The target was adenylate kinase.

Target sequence: MLNVILFGPPGAGKGTQSERLIEKYGLCHISTGDLFRWHTKNDTELGKRVKEIINSGQLVSDDITIAMLKHEVEKNPEANGFLFDGFPRTVDQAKALDALMESMNTSIHAVIELKVTEDEVRQRIAKRKQLENRADDASDKLDRRIGEYFNKTVHVLPFYEEQGRLSTVNGIGDIETIFADIDKTVSALEV

Starting binder sequence: SEEEMYALILRGLLRVRGSGYPFTPKQERQLERLMRLARTQSIPAGELYPQYMAFRMDVATDQFD

A model of the two together, with the target as the first chain:
């Protein structure tokens, strides 16, 4: 079983690289955003709990998020492994994910950072906005997510580096070159 | 009751405002508008509650994206 986390800010091409890894290794994609939308749209038991939490004015807690991840992992017992997207974003979340993997007799095998600077990502997005005539609120949300990545999410990386599981890949270049660099790490794993 | 619904909405808005969440400018404007409507009770609570929940779902969606 191969379990991978892909880190990168919005606009780094993380989605494209994720799709390539999923296809090559038969991985099940686990996206917290997709799970949140699916559970709330379909009024699952977890979706109802989330709606109650947000109705009270609270942010969604890590234990609810872990429950969504666990449910999705358990739904896919024949998967060759998992690619986690959008989680973890804090060290506490990373510890909770490690505990979940341990409870299932597995671990996170590779954590891959798509390294780009904040300026490079903002330049890509500014160029895209000029061409696509995007709505102002969508641009504001994207800007907030970029800031959140570089100010908060990147602080998870040292947690995995201390475990010896972090690989940093240059996120600048063509899709094929970036994937080849990612796959140097993933193909060398004996899982 | 309708009074309890206004109080629930206002309490929820104050709590999420105090959470430190980085709202977008549009979300800030929505937060301020919903708080004003809840305080002044200028529309029925049954009309305000769906707007409150739409705002909260927008924020929660951003939390996971």

All structures and outcomes below were computed rather than measured, so they are plausible but untested predictions.

## Design 1: P25G and R56W

In the starting binder, the first incumbent, P25 in helix 2 rested against target D140. Binder R56 in helix 3 lay on target I54 and hydrogen-bonded to the backbones of I54 and Q58. With both replaced, predicted binding was weaker, and the incumbent stayed. The tryptophan covered target I54 and G57 to L59 without those hydrogen bonds, while the glycine hardly reached D140. Either the lost bonds or a more flexible helix 2 could have been responsible.

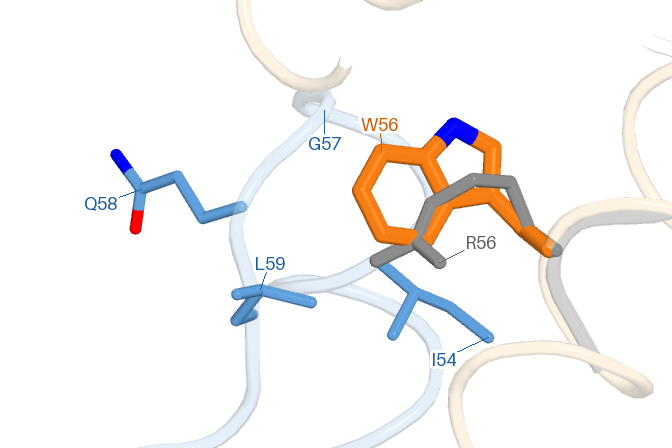
R56W beside target I54, G57, Q58 and L59, with the old side chain gray, the new one orange and target residues blue. Each close-up shows one of several predicted models, with close polar atoms joined by dashes; only those that persist from model to model count as bonds in the text.

## Design 2: D58N

Binder D58 in helix 3 formed a salt bridge with target K141. Swapping it for its neutral amide left predicted binding about the same, and the substitution was not kept. The asparagine only grazed K141, suggesting that this bridge was worth little, as is common for charge pairs exposed to water.

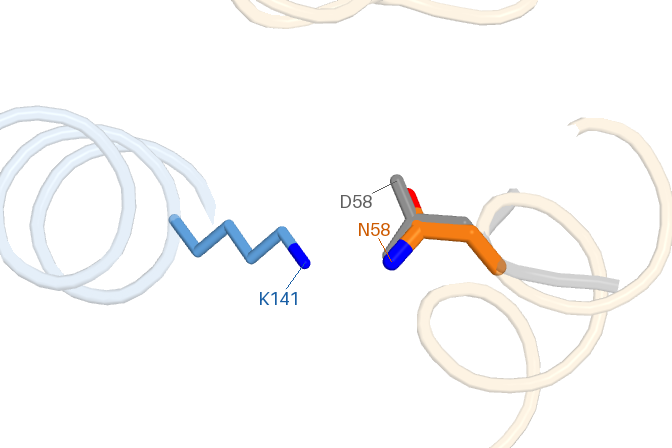
D58N beside target K141.

## Design 3: M53T and D65K

Binder M53 in helix 3 packed against target I54 and N55. The binder's terminal D65 paired with target R37 and made a backbone hydrogen bond to R89. This design was expected to be a much weaker binder and was dropped. The threonine scarcely met N55, and the lysine only brushed target R37, R89 and R145. Lost hydrophobic packing and a positive charge among arginines were both plausible causes.

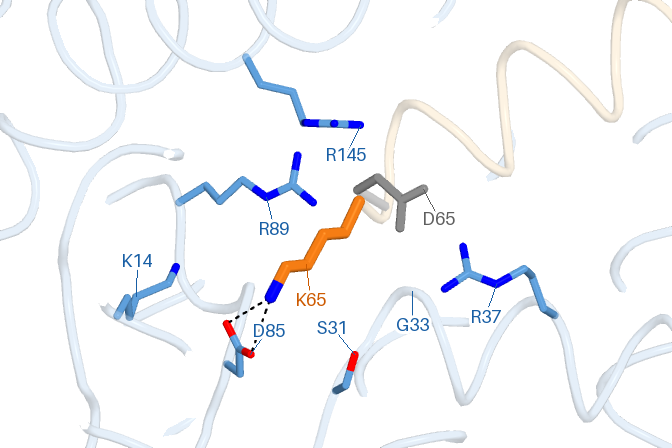
D65K with nearby target residues, including R37, R89 and R145.

## Design 4: R15F and K26R

Binder R15 in helix 1 hydrogen-bonded to the backbone of target S56 and touched G57, while binder K26 in helix 2 lay against target D137. The pair underperformed the incumbent in silico by a wide margin and was discarded. The phenylalanine rested on target G57 and L59 without the hydrogen bond, and the new arginine still met D137. Binder V16 and Y52 also lost bonds to the target backbone, so a disrupted polar network may have been the cost.

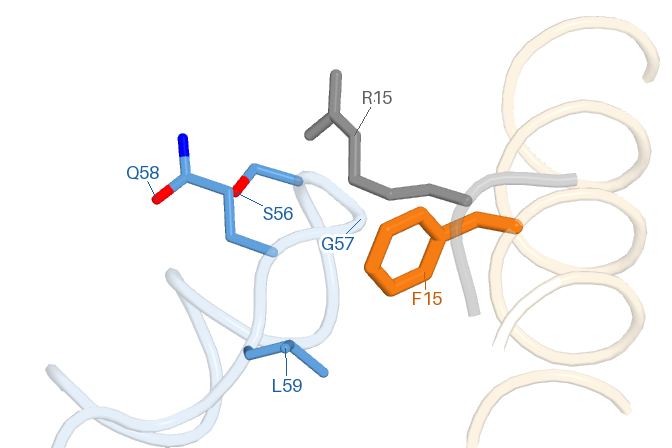
R15F beside target S56, G57, Q58 and L59.

## Design 5: L8A and D58E

Binder L8 in helix 1 made only glancing contact with target N55, and binder D58 paired with target K141. The design was predicted to bind more tightly and became the incumbent, carrying both substitutions forward. The glutamate kept the salt bridge, though it sat near the like charge of target D137. Binder R11 gained a hydrogen bond to the backbone of target S56, and binder R15 switched to that of target G57, where binder V16 lost its bond. Helix 1 may have settled more favorably, but neither substitution could be credited alone.

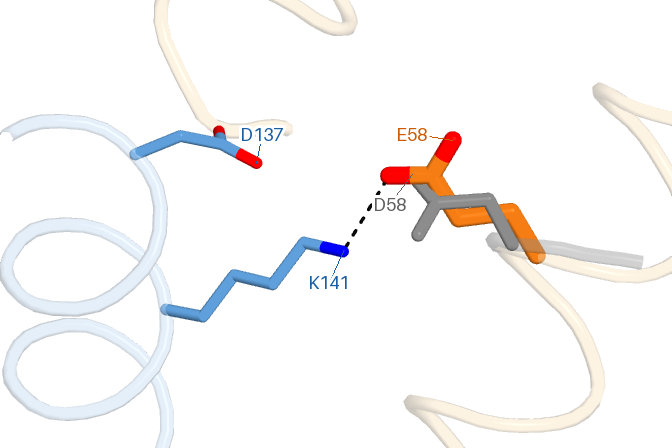
D58E beside target D137 and K141.

## Design 6: F64H

Binder F64, at the end of helix 3, sat among target T32, F36, V60 and T65, with its backbone bonded to T32 and G33. Histidine outperformed it in silico and joined the incumbent. The new ring gave up V60 but kept the other contacts and hydrogen-bonded to target T65, while its backbone also bonded to target R89. This partly polar site probably suited a ring able to both pack and hydrogen-bond.

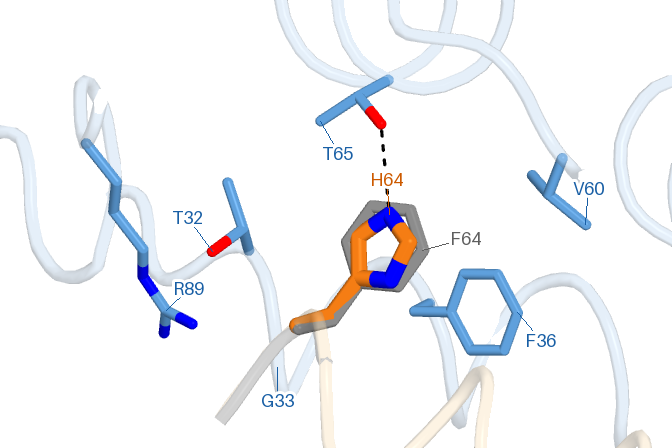
F64H among target T32, G33, F36, V60, T65 and R89.

## Design 7: D62E

Binder D62 in helix 3 formed a salt bridge with target K141 and a backbone hydrogen bond to R144. Lengthening it made no appreciable difference to predicted binding, so aspartate stayed. The glutamate bridged to both K141 and R144, but its backbone bond disappeared, as did the one from binder H64 to target R89. The gains and losses may have canceled.

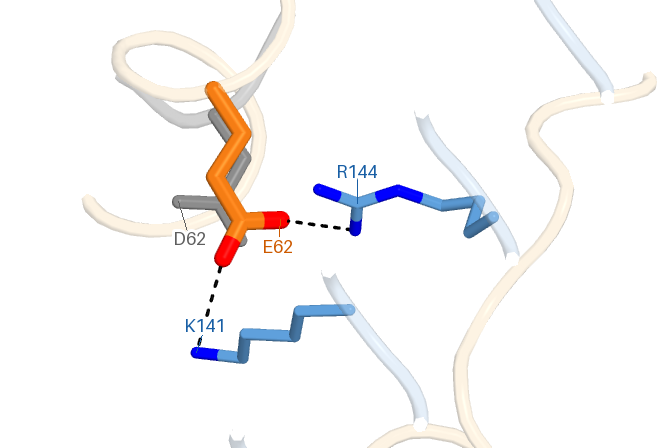
D62E beside target K141 and R144.

## Design 8: Y52E and M57S

In helix 3, binder Y52 leaned on target I54 and hydrogen-bonded to its backbone, while binder M57 packed against target T40 and V50. Predicted binding was far weaker after the substitutions, and neither was kept. The binder could not be placed reliably, leaving no new contacts to interpret. Trading two large side chains for a charged one and a small polar one probably removed important hydrophobic packing.

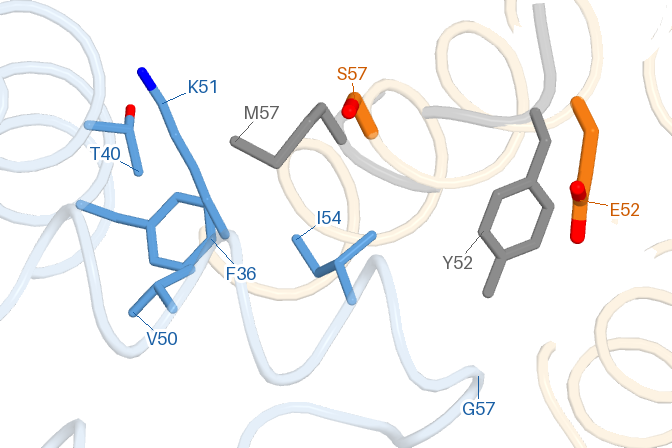
M57S and Y52E with target residues including T40, V50 and I54.

## Design 9: Y21F and Y49L

Each binder tyrosine both touched and hydrogen-bonded to a partner: Y21, in the loop after helix 1, to target R144, and Y49, in helix 3, to target N55. The resulting design was expected to be a stronger binder and took over as the incumbent. The phenylalanine stayed against R144, whereas the leucine hardly met N55. Binder Q27 now hydrogen-bonded to target R144, and binder A8 reached target S56. Both hydroxyls thus appeared dispensable, although the gain could not be assigned to either substitution.

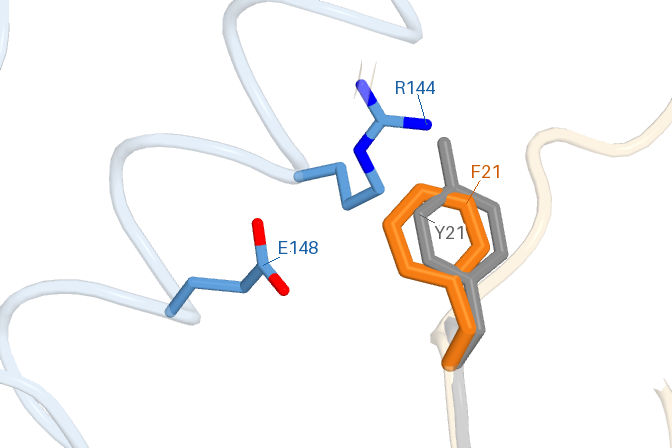
Y21F beside target R144 and E148.

## Design 10: P22V and E58D

Binder loop residue P22 lay against target R144 and E148, and binder E58 paired with target K141 near D137. The design performed on a par with the incumbent in silico and was not adopted. The valine retained only R144, while the aspartate kept the salt bridge without crowding D137. Unless opposing effects offset each other, neither the proline nor the length of the acid mattered much.

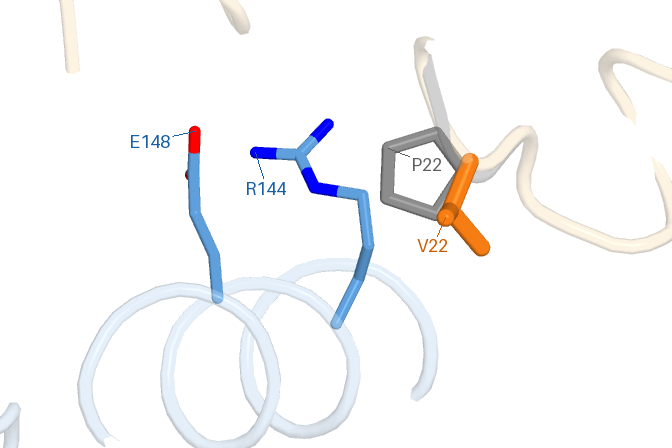
P22V beside target R144 and E148.

## Design 11: Q27E

Binder Q27 in helix 2 hydrogen-bonded to target R144. Predicted binding was essentially unchanged with glutamate, and the incumbent stood. The hydrogen bond became a salt bridge, which perhaps added little because binder D62 already offered that arginine a negative charge.

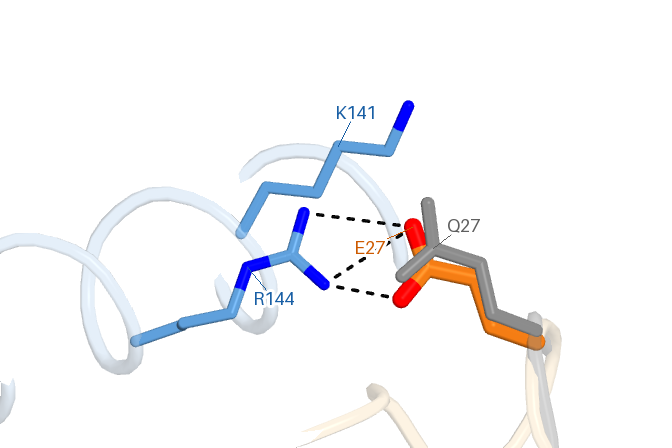
Q27E beside target K141 and R144.

## Design 12: H64F

Binder H64 nestled against target T32, F36 and T65, hydrogen-bonding to T65 and, through its backbone, to T32 and G33. With phenylalanine restored, the design was predicted to bind much more weakly, so histidine remained. The phenylalanine added contacts with target V60 and M68 and a backbone bond to R89, but lost the histidine's hydrogen bonds. As in design 6, polar pairing seemed to count for more here than extra hydrophobic contact.

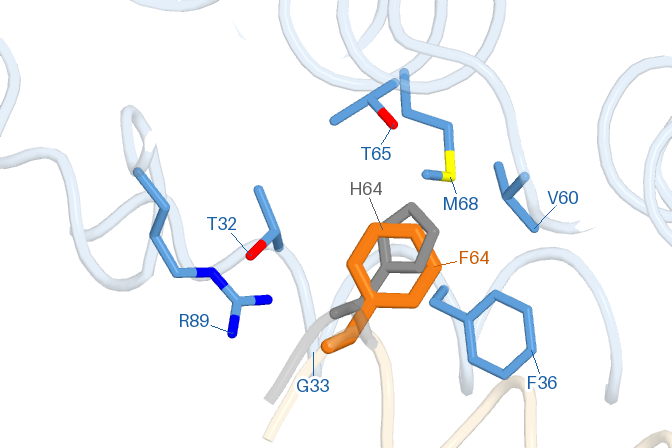
H64F among target T32, G33, F36, V60, T65, M68 and R89.

## Design 13: T61E and H64F

Binder T61 in helix 3 rested on target F36 and R37, and binder H64 occupied its site by target T32, F36 and T65. Together the substitutions roughly matched the incumbent in silico and were not carried forward. The glutamate kept the threonine's contacts and added a salt bridge to R37, and this time the phenylalanine held the backbone bonds to T32 and G33. Since only T61E distinguished this design from design 12, it appeared to compensate for losing histidine, possibly by steadying the end of the helix.

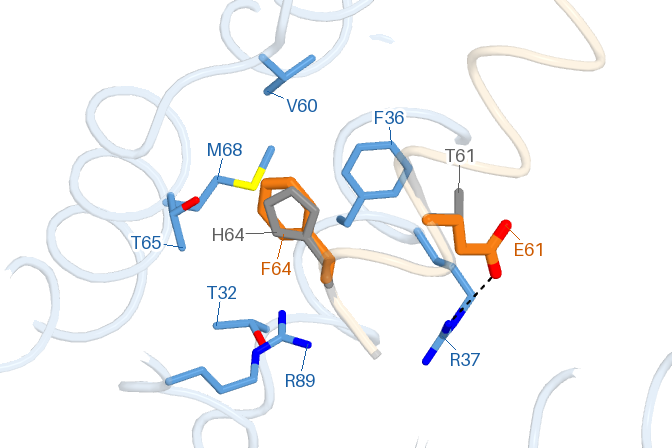
H64F and T61E with target residues including T32, F36, R37 and T65.

## Design 14: R56H and E58N

Binder R56 lay on target I54 and hydrogen-bonded to the backbone of Q58, while binder E58 paired with target K141. This combination underperformed in silico and was set aside. The histidine touched target I54 and L59 without the hydrogen bond, and the asparagine barely reached K141. Because asparagine had been tolerated in design 2, losing the arginine was the likelier cause.

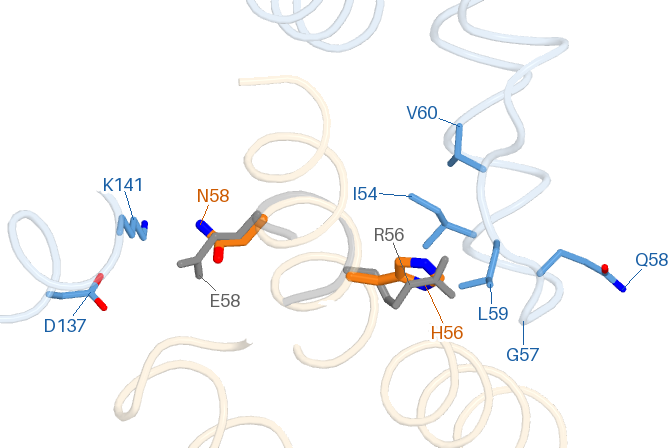
R56H and E58N with target residues including I54, Q58, L59 and K141.

## Design 15: R56Y and D62S

Binder R56 contacted target I54 and the Q58 backbone, and binder D62 formed salt bridges with target K141 and R144. Replacing both gave far weaker predicted binding, and the incumbent held. No trustworthy bound arrangement emerged, so contacts could not explain the result. Tyrosine may have failed to reproduce the arginine's hydrogen bond, and serine had no charge to offer the basic pair.

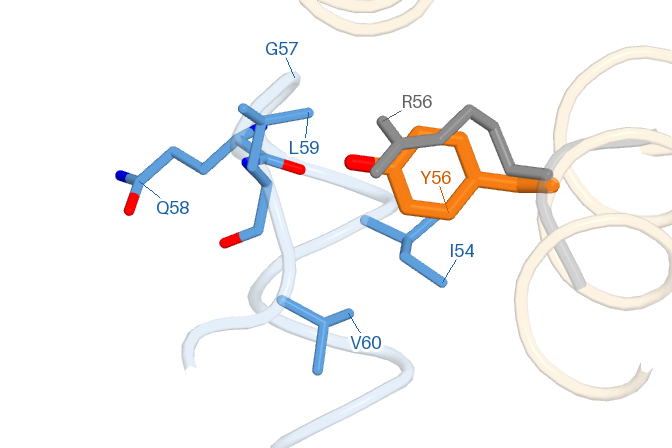
R56Y, laid onto the incumbent's pose, beside target I54 and G57 to V60.

## Design 16: D62L and D65G

Binder D62 paired with target K141 and R144, and binder D65 with target R37. Without these acids the design was expected to be a weaker binder, and it was not retained. The leucine and glycine made only backbone hydrogen bonds, to target R89 and T32 respectively, and binder F21 and T24 lost their respective contacts with target R144 and D137. Poorer charge complementarity was a likely cause, though each position's share was unresolved.

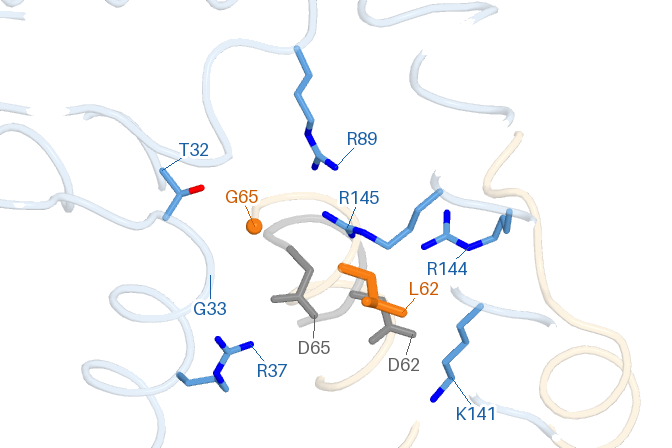
D65G and D62L with target residues including T32, R37, R89, K141 and R144.

## Design 17: A8L

Binder A8 in helix 1 touched target S56. Restoring leucine left predicted binding level with the incumbent, which kept its alanine. The leucine also met S56, while binder R11 lost its hydrogen bond there, apparently at little cost. Neither this reversal nor the one in design 10 had a clear effect, so the source of the gain in design 5 remained uncertain.

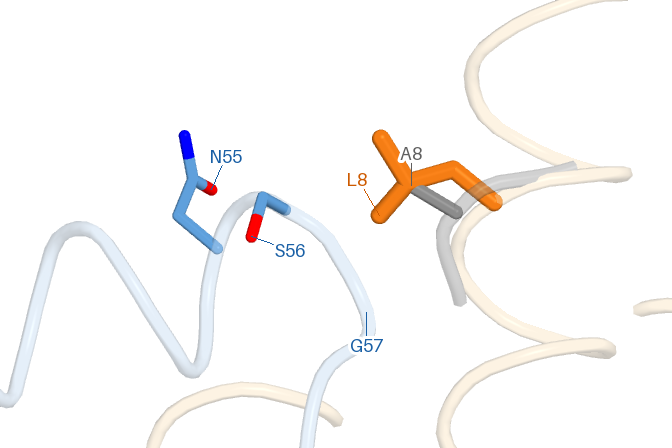
A8L beside target N55, S56 and G57.

## The final design

Design 9 was the best overall and was predicted to bind far more tightly than the start, with a confidently modelled interface. It carried L8A, Y21F, Y49L, D58E and F64H.

Final sequence: SEEEMYAAILRGLLRVRGSGFPFTPKQERQLERLMRLARTQSIPAGELLPQYMAFRMEVATDQHD

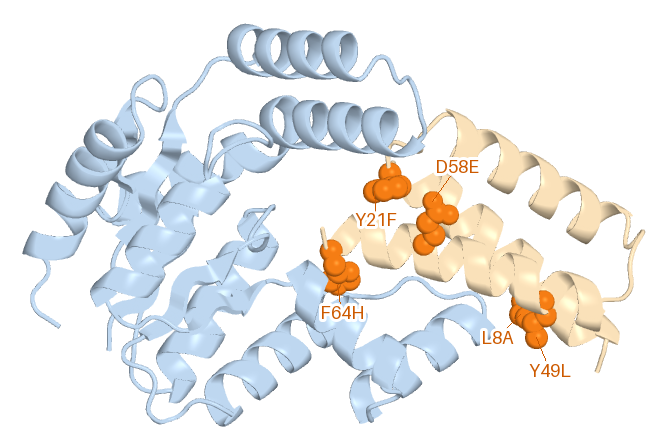
The final complex, with the target pale blue, the binder pale orange and side chains that differ from the start as orange spheres.

## What the target wants from a binder

The predictions favored an interface carried mainly by binder helix 3. The clearest preference was for histidine at position 64, which packed against target T32 and F36 while hydrogen-bonding to T65. Phenylalanine kept pace only alongside glutamate at binder position 61, which paired with target R37.

Along target T40 and V50 to N55, the predictions favored large side chains with hydrophobic surface, as in binder Y52, M53 and M57. They also favored arginines at binder positions 15 and 56, bonded to the backbone of target G57 and Q58, and acids at binder positions 62 and 65, facing target K141, R144 and R37. These preferences came largely from paired substitutions and were less certain individually, as was the benefit of binder F21 and L49. Binder positions 8, 22, 27 and 58 tolerated modest changes, and an added salt bridge did not by itself ensure stronger predicted binding.

The changes to avoid, by these predictions, were swapping those arginines for aromatic rings, putting small or charged residues on the packing face of helix 3, and removing or reversing the negative charge near the binder's C-terminus.